Q: The target is a type II toxin-antitoxin system RelE/ParE family toxin from the Parcubacteria group, possibly a single domain of it.

Target sequence: MIHYSIHFTKRSEDDAVRLDSSILKRISVAIETKLSVDPVRFGKPLGYSLRYVRTLRIGDWRVLYQISRTTVIILTIRHRREGYGDLS

Starting nanobody, numbered sequentially: QVQLQESGGGLVQAGGSLRLSCAASGSTSDILGMGWYRQAPGKEREFVAAIYFNGITNYADSVKGRFTISRDNAKNTVYLQMNSLKPEDTAVYYCAVGLFRDPDTLYWGQGTQVTVSS

Computed backbone of the complex, before any changes:
Amino acid sequence: MIHYSIHFTKRSEDDAVRLDSSILKRISVAIETKLSVDPVRFGKPLGYSLRYVRTLRIGDWRVLYQISRTTVIILTIRHRREGYGDLS
Amino acid sequence: QVQLQESGGGLVQAGGSLRLSCAASGSTSDILGMGWYRQAPGKEREFVAAIYFNGITNYADSVKGRFTISRDNAKNTVYLQMNSLKPEDTAVYYCAVGLFRDPDTLYWGQGTQVTVSS
């Protein structure tokens, strides 16, 4: 069983700082229990996006990430509505 | 909002080399990554290579070791160096860009023809 290390980009760190603590906790638990254990199984390719970008959904939020060898790179954490008109 | 301009396509003999360029302009501050796809007649568009904002690169198995994607320090222009070209590489090559603010959508250039003669 491979354990994946988790690396946050500067972008995703900035995203996390803006979250409510309860939401951040839920997302952090999901990253640790799912992506660090089996990032291929628990997430999926982001459809209609650049190849090798993957997504994990947590309620109304999604985490975009890549897998690079044994590292999961967290690219951004976004509310599901932000891609349709919100700029932040 | 973002515009892509490809260049560098052409006709080349098998074993030869070409270098494709793709310049992004417009609203480019939020680029997640840029890459190249290709489409041969009668076939589906397929992934070739990508370079992401964090410097990671990925390649299709069919081009590994022969093609290299790179980018300008400004991150608005990407290049595809294509070496040891084969007739099977003949296709229209399209630049694509993904944006953080709209990650479910790729934006495409108009394409540049690459023809490799045997």
């Amino acid at each position: 069983m491979i354990h994946y290390s988790i690396h946050f980009t500067k972008r995703s760190e900035d995203d996390a700082v803006r979250l409510d603590s309860s939401i951040l906790k839920r997302i952090s638990v999901a990253i640790e229990t799912k992506l660090s254990v089996d990032p291929v199984r628990f997430g999926k390719p982001l459809g209609y996006s650049l190849r090798y970008v993957r997504t994990l959904r947590i309620g109304d939020w999604r985490v975009l990430y890549q897998i690079s060898r044994t590292t999961v790179i967290i690219l951004t954490i976004r509310h599901r509505r932000e891609g349709y008109g919100d700029l932040s | 909002q973002v515009q892509l301009q490809e260049s560098g396509g052409g006709l080349v003999q098998a074993g030869g080399s070409l270098r494709l360029s793709c310049a992004a302009s417009g609203s480019t501050s939020d680029i997640l990554g840029m890459g190249w796809y290709r489409q041969a007649p009668g076939k589906e568009r397929e992934f070739v290579a990508a370079i992401y904002f964090n410097g990671i690169t990925n390649y299709a198995d069919s081009v590994k070791g022969r093609f290299t994607i790179s980018r300008d320090n400004a991150k608005n222009t990407v290049y595809l160096q294509m070496n040891s070209l084969k007739p099977e590489d003949t296709a229209v090559y399209y630049c694509a860009v993904g944006l953080f603010r709209d990650p479910d959508t790729l934006y495409w250039g108009q394409g540049t023809q690459v023809t490799v003669s045997s």

A: Nothing here is measured in a lab: the structures and the verdict on each edit come from a prediction model.

Q: What happens with D30E, L32Y and I56Y together?

A: Computed binding drops sharply against the starting design, which serves as the reference. There, Asp30 in CDR1 forms a salt bridge with target Arg11, Leu32 grazes target Val53, and Ile56 in CDR2 rests on target Ile73. Glutamate keeps the charge and the tyrosines add bulk, but the variant has no reliable pose to show which change matters.

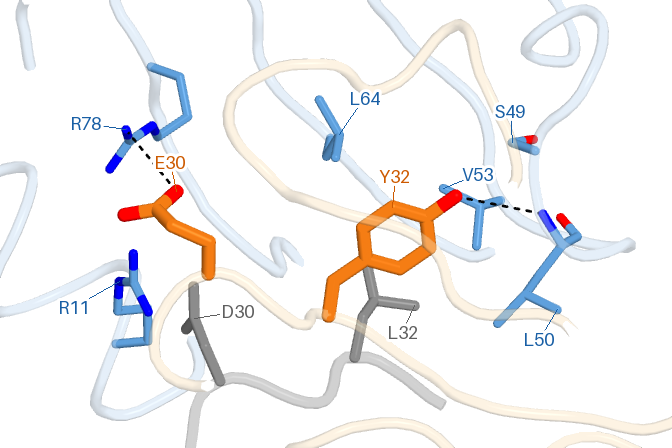
L32Y and D30E near target Arg11, Val53 and Leu64, with old side chains gray, new ones orange and target residues blue. The close-ups each come from a single predicted structure, whose polar contacts are dashed; the description keeps to bonds found in a majority of the models.

Q: What about Y52T, in CDR2?

A: Computed binding is essentially unchanged, so the reference stays. The binder's Tyr52 lies against target Leu50 and Gln66 and hydrogen-bonds to the backbone of target Arg51. Threonine keeps only Gln66, adding a hydrogen bond to it. Binder Leu32 and Ile56 now reach target Leu75 and Gln66, respectively, which may compensate.

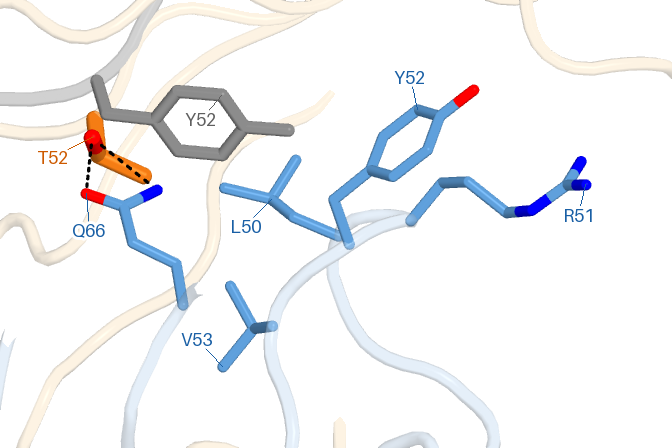
Y52T with target Leu50, Arg51 and Gln66.

Q: How do N54E, I56Y and L106F fare?

A: They underperform badly in silico. In the reference, Asn54 skims target Gln66, Ile73 and Leu75, Ile56 meets target Ile73, and Leu106 in CDR3 sits against target Ser49 and Leu50. Charge beside a greasy patch or crowding by the rings could hurt, but no dependable pose emerges.

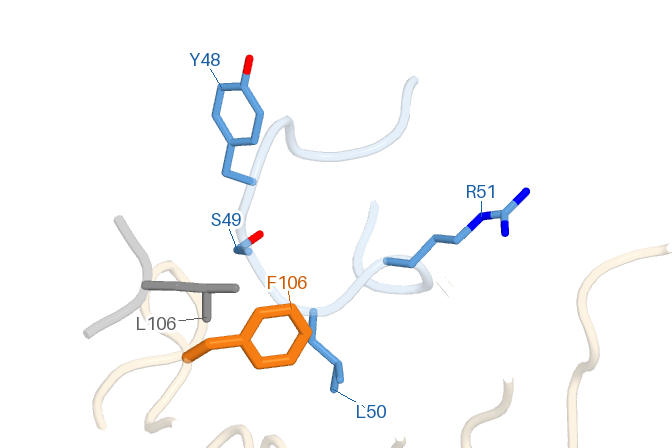
L106F beside target Tyr48, Ser49 and Leu50.

Q: And Y52W, R101Q and P103N?

A: The set is computed to be unfavorable. It enlarges the binder's ring at 52, removes an arginine that only brushes target Arg78, and replaces a proline that contacts target Ser49 and Leu64. With the variant's placement uncertain, the cause is unresolved.

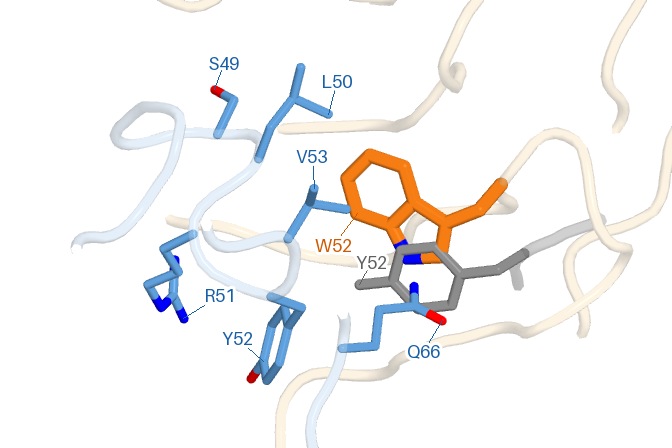
Y52W with target Leu50, Arg51 and Gln66.

Q: What does F53Q do alone?

A: It is about neutral in silico and is not kept. Phe53 in CDR2 covers target Thr9 and Leu75, whereas glutamine makes no lasting contact. That packing appears dispensable here.

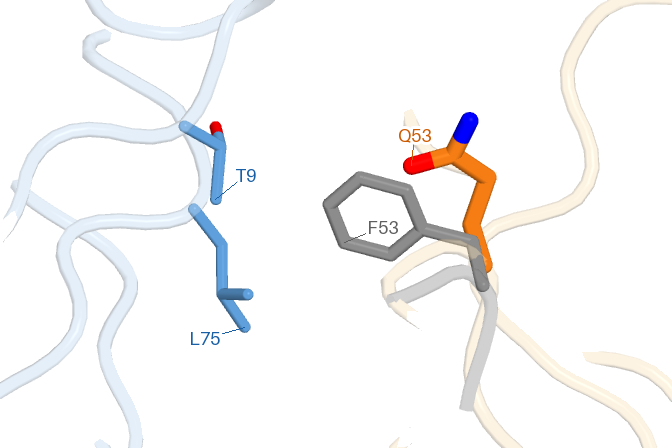
F53Q beside target Thr9 and Leu75.

Q: What comes of D30L, Y52H and D104G?

A: Computed binding falls steeply. The edits remove the side chains that pair with target Arg11 and Arg62, and shrink the binder's ring at 52. Losing acids that face arginines is a plausible cost, but there is no trustworthy pose, and the edits cannot be separated.

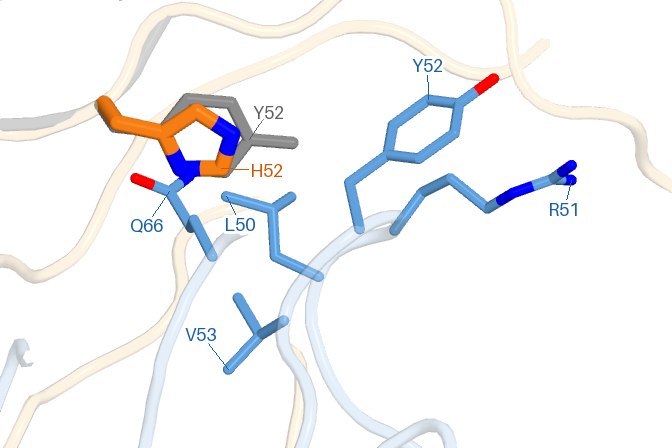
Y52H overlaid on the reference pose, near target Leu50, Arg51 and Gln66.

Q: What about P103M by itself?

A: It is computed to be strongly unfavorable. Pro103 nestles against target Leu64 while its backbone hydrogen-bonds to target Ser49. Methionine is also hydrophobic, yet the model cannot place the variant with confidence. Proline's rigid ring probably holds CDR3 in a shape that fits the target.

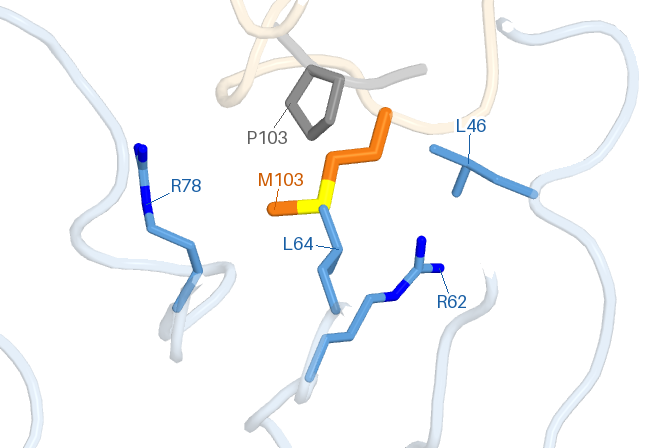
P103M among target Leu46, Arg62, Leu64 and Arg78.

Q: And F53L?

A: This edit underperforms by a wide margin in silico, leaving no reliable pose. Leucine might seem a natural substitute against target Thr9 and Leu75. Since glutamine gives up that packing at no evident cost, the contacts do not explain the result.

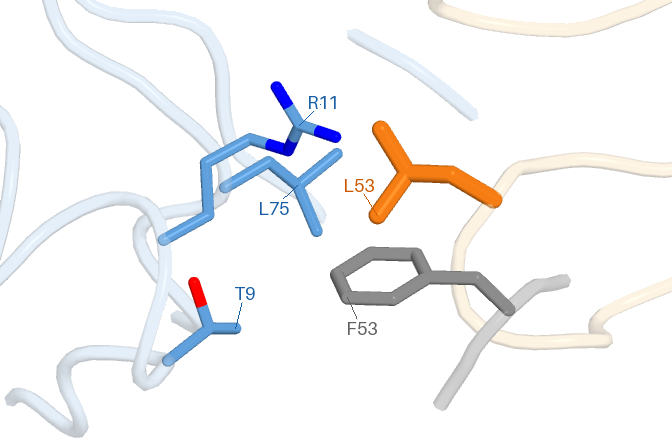
F53L with target Thr9, Arg11 and Leu75.

Q: How do D30P, Y52R and R101F turn out?

A: Computed binding goes down heavily, and the pose is uncertain. Proline removes the acid facing target Arg11 and constrains CDR1, arginine puts charge beside target Leu50, and phenylalanine replaces a side chain at the fringe of target Arg78. Any of these could contribute.

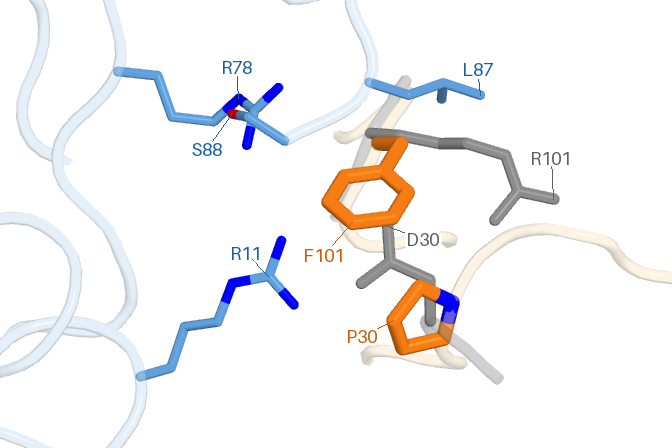
R101F and D30P overlaid on the reference pose, near target Arg11 and Arg78.

Q: What of D104S, T105D and L106R, all in CDR3?

A: They are computed to be highly unfavorable. In the reference, Asp104 pairs with target Arg62, Thr105 bonds backbone to backbone with target Tyr48, and Leu106 leans on target Ser49 and Leu50. Rearranging the charges may unsettle this whole stretch, though no credible pose is available to check.

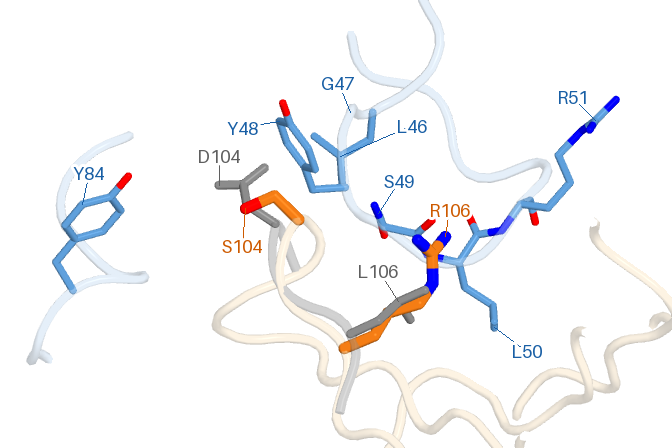
D104S and L106R overlaid on the reference pose, along target Leu46 to Arg51.

Q: What happens with I56F, G98S and T105R?

A: This variant outperforms the reference in silico and replaces it, so all its edits carry forward. Phe56 keeps the contact with target Ile73 and extends to target Ser68. Ser98 touches target Leu50, where glycine had no stable contact. Arg105 retains the bond to target Tyr48, which uses only the backbone. Fuller packing may explain the gain, but no edit can be credited individually.

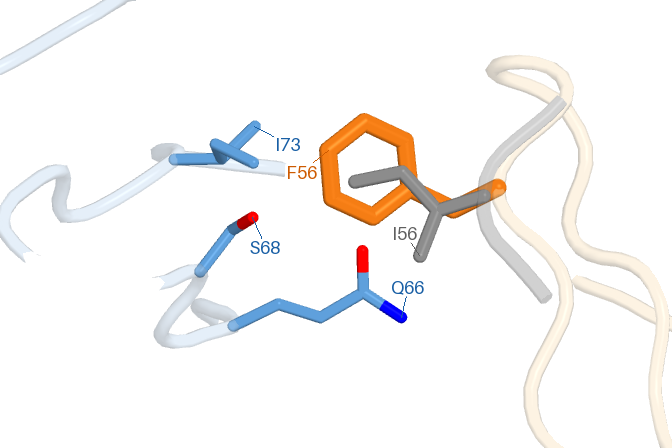
I56F with target Gln66, Ser68 and Ile73.

Q: How does R101H compare?

A: Computed binding holds about level, and the edit is not adopted. Arg101 only skirts target Arg78, Glu82, Gly83 and Tyr84, and histidine just grazes Arg78. The salt bridge from binder Asp30 to target Arg11 also disappears, suggesting that it is not essential.

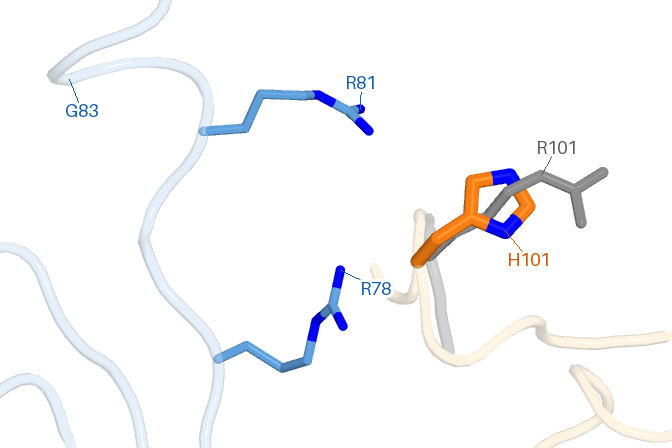
R101H near target Arg78, Arg81 and Gly83.

Q: What does N54H do?

A: Computed binding goes up, and this becomes the reference. Asn54 by now hydrogen-bonds to target Gln66. Histidine preserves that bond and also lies against target Thr9 and Leu75. A ring with polar nitrogens can do both jobs, which likely suits this partly polar, partly greasy strand surface.

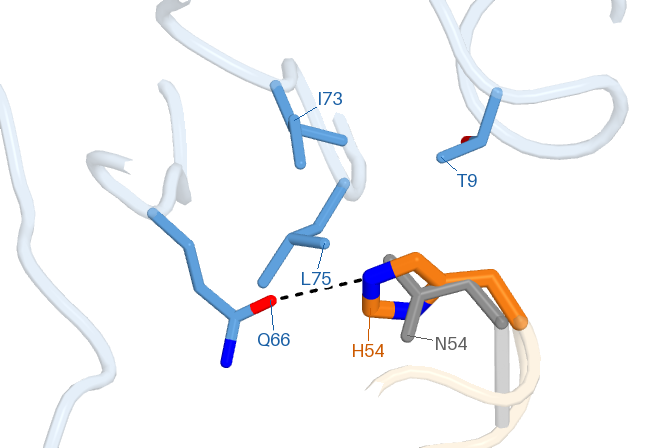
N54H with target Thr9, Gln66, Ile73 and Leu75.

Q: And Y52H on its own?

A: It greatly underperforms in silico. Histidine still meets target Leu50 and Gln66, and hydrogen-bonds to the latter, but loses target Val53 and the bond to the Arg51 backbone. Binder Leu32 and His54 gain contact with target Leu75 and Ile73, respectively. Tyrosine's reach may matter, although threonine loses the same bond harmlessly in the starting design, so that loss is an incomplete explanation.

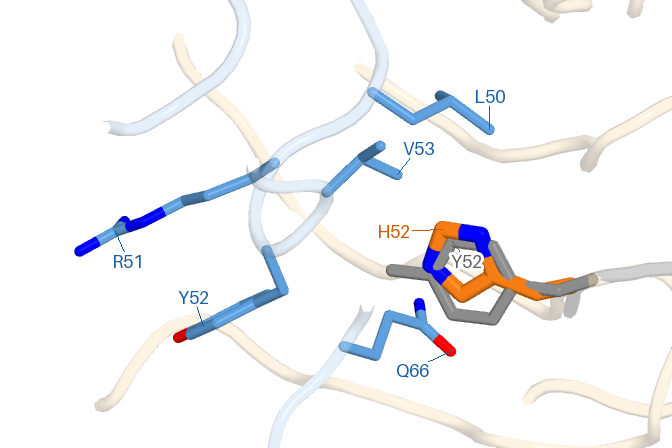
Y52H with target Leu50, Arg51, Val53 and Gln66.

Q: What about L32S, F100Q and R101W?

A: Computed binding declines steeply, and the binder adopts a different pose. Phe100 had rested on target Arg11 and Thr76. Gln100 instead hydrogen-bonds with target His7, Phe8, Lys10 and Glu13, while Ser32 bonds to the target's Phe8 backbone and Trp101 finds no steady partner. These polar contacts apparently cannot replace the original fit.

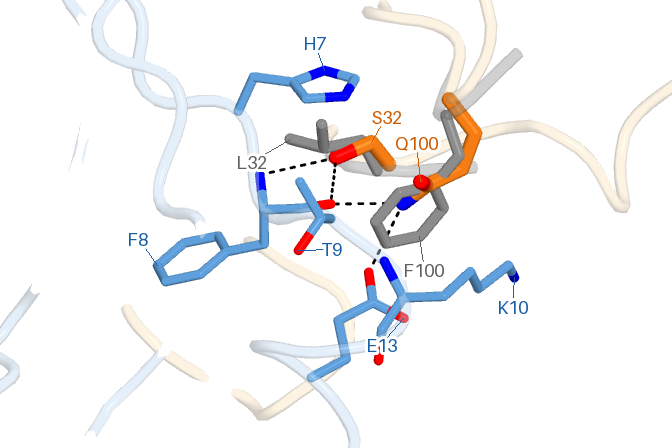
F100Q and L32S near target His7, Phe8, Lys10 and Glu13, with the old binder overlaid on the new pose.

Q: How do Y52W, F53S and L106W fare?

A: The combination is computed to be very unfavorable. Binder Trp52 reaches the target's own Tyr52 but loses target Leu50 and Arg51, and Ser53 makes no stable contact. Trp106 stays on target Ser49 and Leu50 but loses the backbone bond to target Tyr48. Framework Tyr37 and Phe47 let go of target Arg51, and binder Pro103 loses its bond to target Ser49. The bulky rings may disturb the fit along this loop.

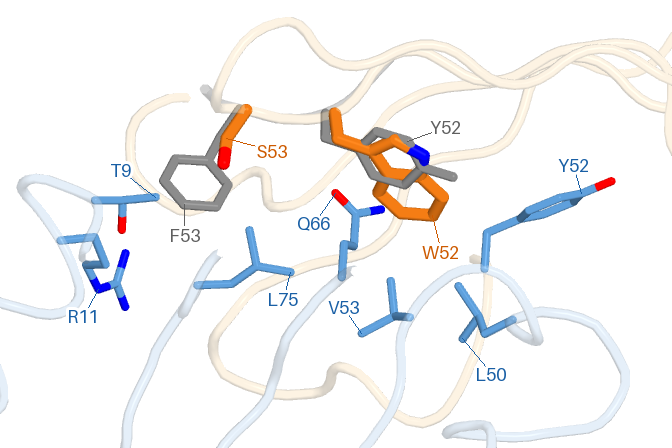
Y52W and F53S with target Thr9, Leu50, Tyr52, Gln66 and Leu75.

Q: And D30I, L32Q and F53M?

A: Computed binding is far lower, with no convincing pose. The edits remove the acid and the ring that meet target Arg11, and put a polar group near target Val53 and Leu64. Their separate effects are unknown.

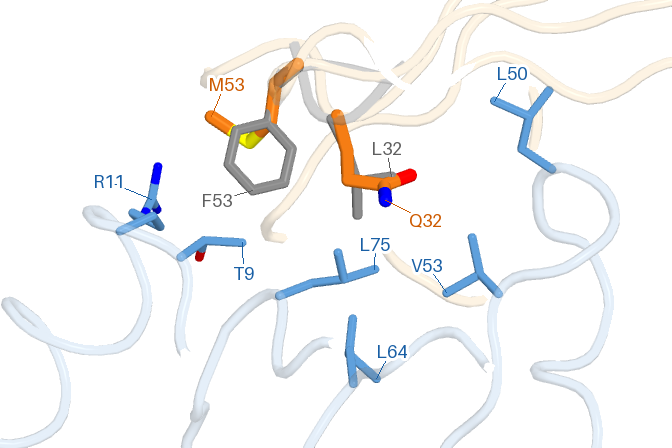
F53M and L32Q overlaid on the reference pose, near target Thr9, Val53, Leu64 and Leu75.

Q: What results from F53V, N58Q and D104S?

A: They underperform severely in silico. Val53 loses the ring's contacts with target Thr9, Arg11 and Leu75, while Gln58 meets target Tyr52 just as asparagine does. Ser104 gives up the salt bridge to target Arg62 and merely brushes the target's Leu46 to Ser49. That lost charge pair is a plausible cause, but no variant isolates it.

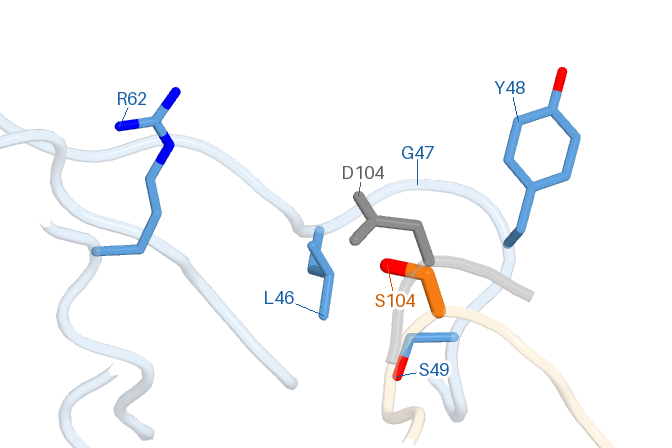
D104S with target Arg62 and Leu46 to Ser49.

Q: What about G33N, F56L and L106E?

A: Computed binding goes down sharply, and the pose shifts. Asn33 now presses on target Leu50 and bonds to its backbone. Phe56, by now only grazing target Gln66 and Ser68, becomes a leucine that grazes target Val40 and Tyr52. Glu106 keeps target Leu50 but loses Tyr48 and Ser49. Added bulk and charge around Leu50 may dislodge the binder.

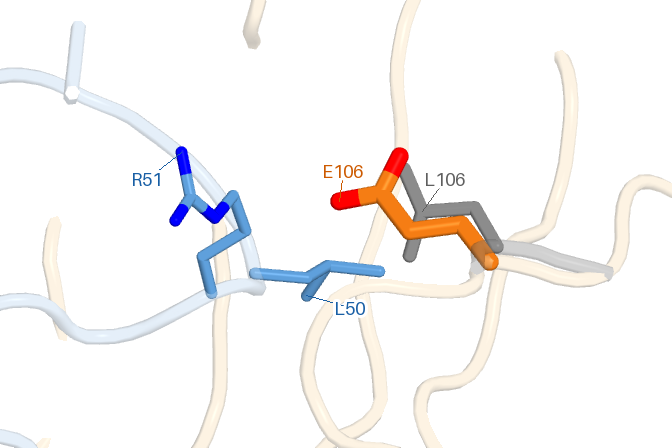
L106E near target Leu50 and Arg51, with the old binder overlaid on the new pose.

Q: Which design is best overall?

A: The one carrying N54H, I56F, G98S and T105R. It far outperforms the start in silico, with a confidently predicted interface.

Its sequence: QVQLQESGGGLVQAGGSLRLSCAASGSTSDILGMGWYRQAPGKEREFVAAIYFHGFTNYADSVKGRFTISRDNAKNTVYLQMNSLKPEDTAVYYCAVSLFRDPDRLYWGQGTQVTVSS

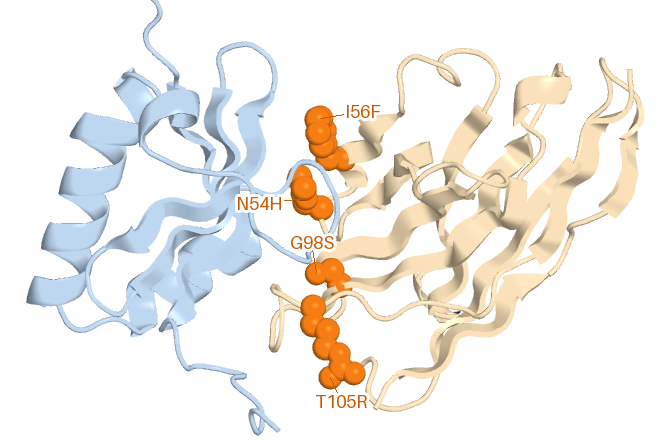
The final complex, with the target pale blue, the binder pale orange and changed side chains as orange spheres.

Q: What does this target want from a binder?

A: The predictions favor a close fit along the target loop from Tyr48 to Tyr52. The binder supplies it with framework Tyr37 and Phe47, Tyr52 and Asn58 in CDR2, a small serine at 98, a rigid proline at 103, and backbone bonds from Arg105 and Leu106.

On the neighboring surface, they favor a polar ring at binder position 54, against target Thr9, Gln66 and Leu75. The best design also has Phe53 and Phe100 against target Arg11, an acid at 104 for target Arg62, and a seemingly less critical acid at 30. Phe56 arrives with a favorable set of edits, but its own role is uncertain.

Binder position 101 tolerates histidine. The single edits to avoid are P103M, F53L and Y52H. On weaker evidence from combined edits, the predictions also disfavor removing the acid at 104, making 100 polar, and putting bulk or charge at 106.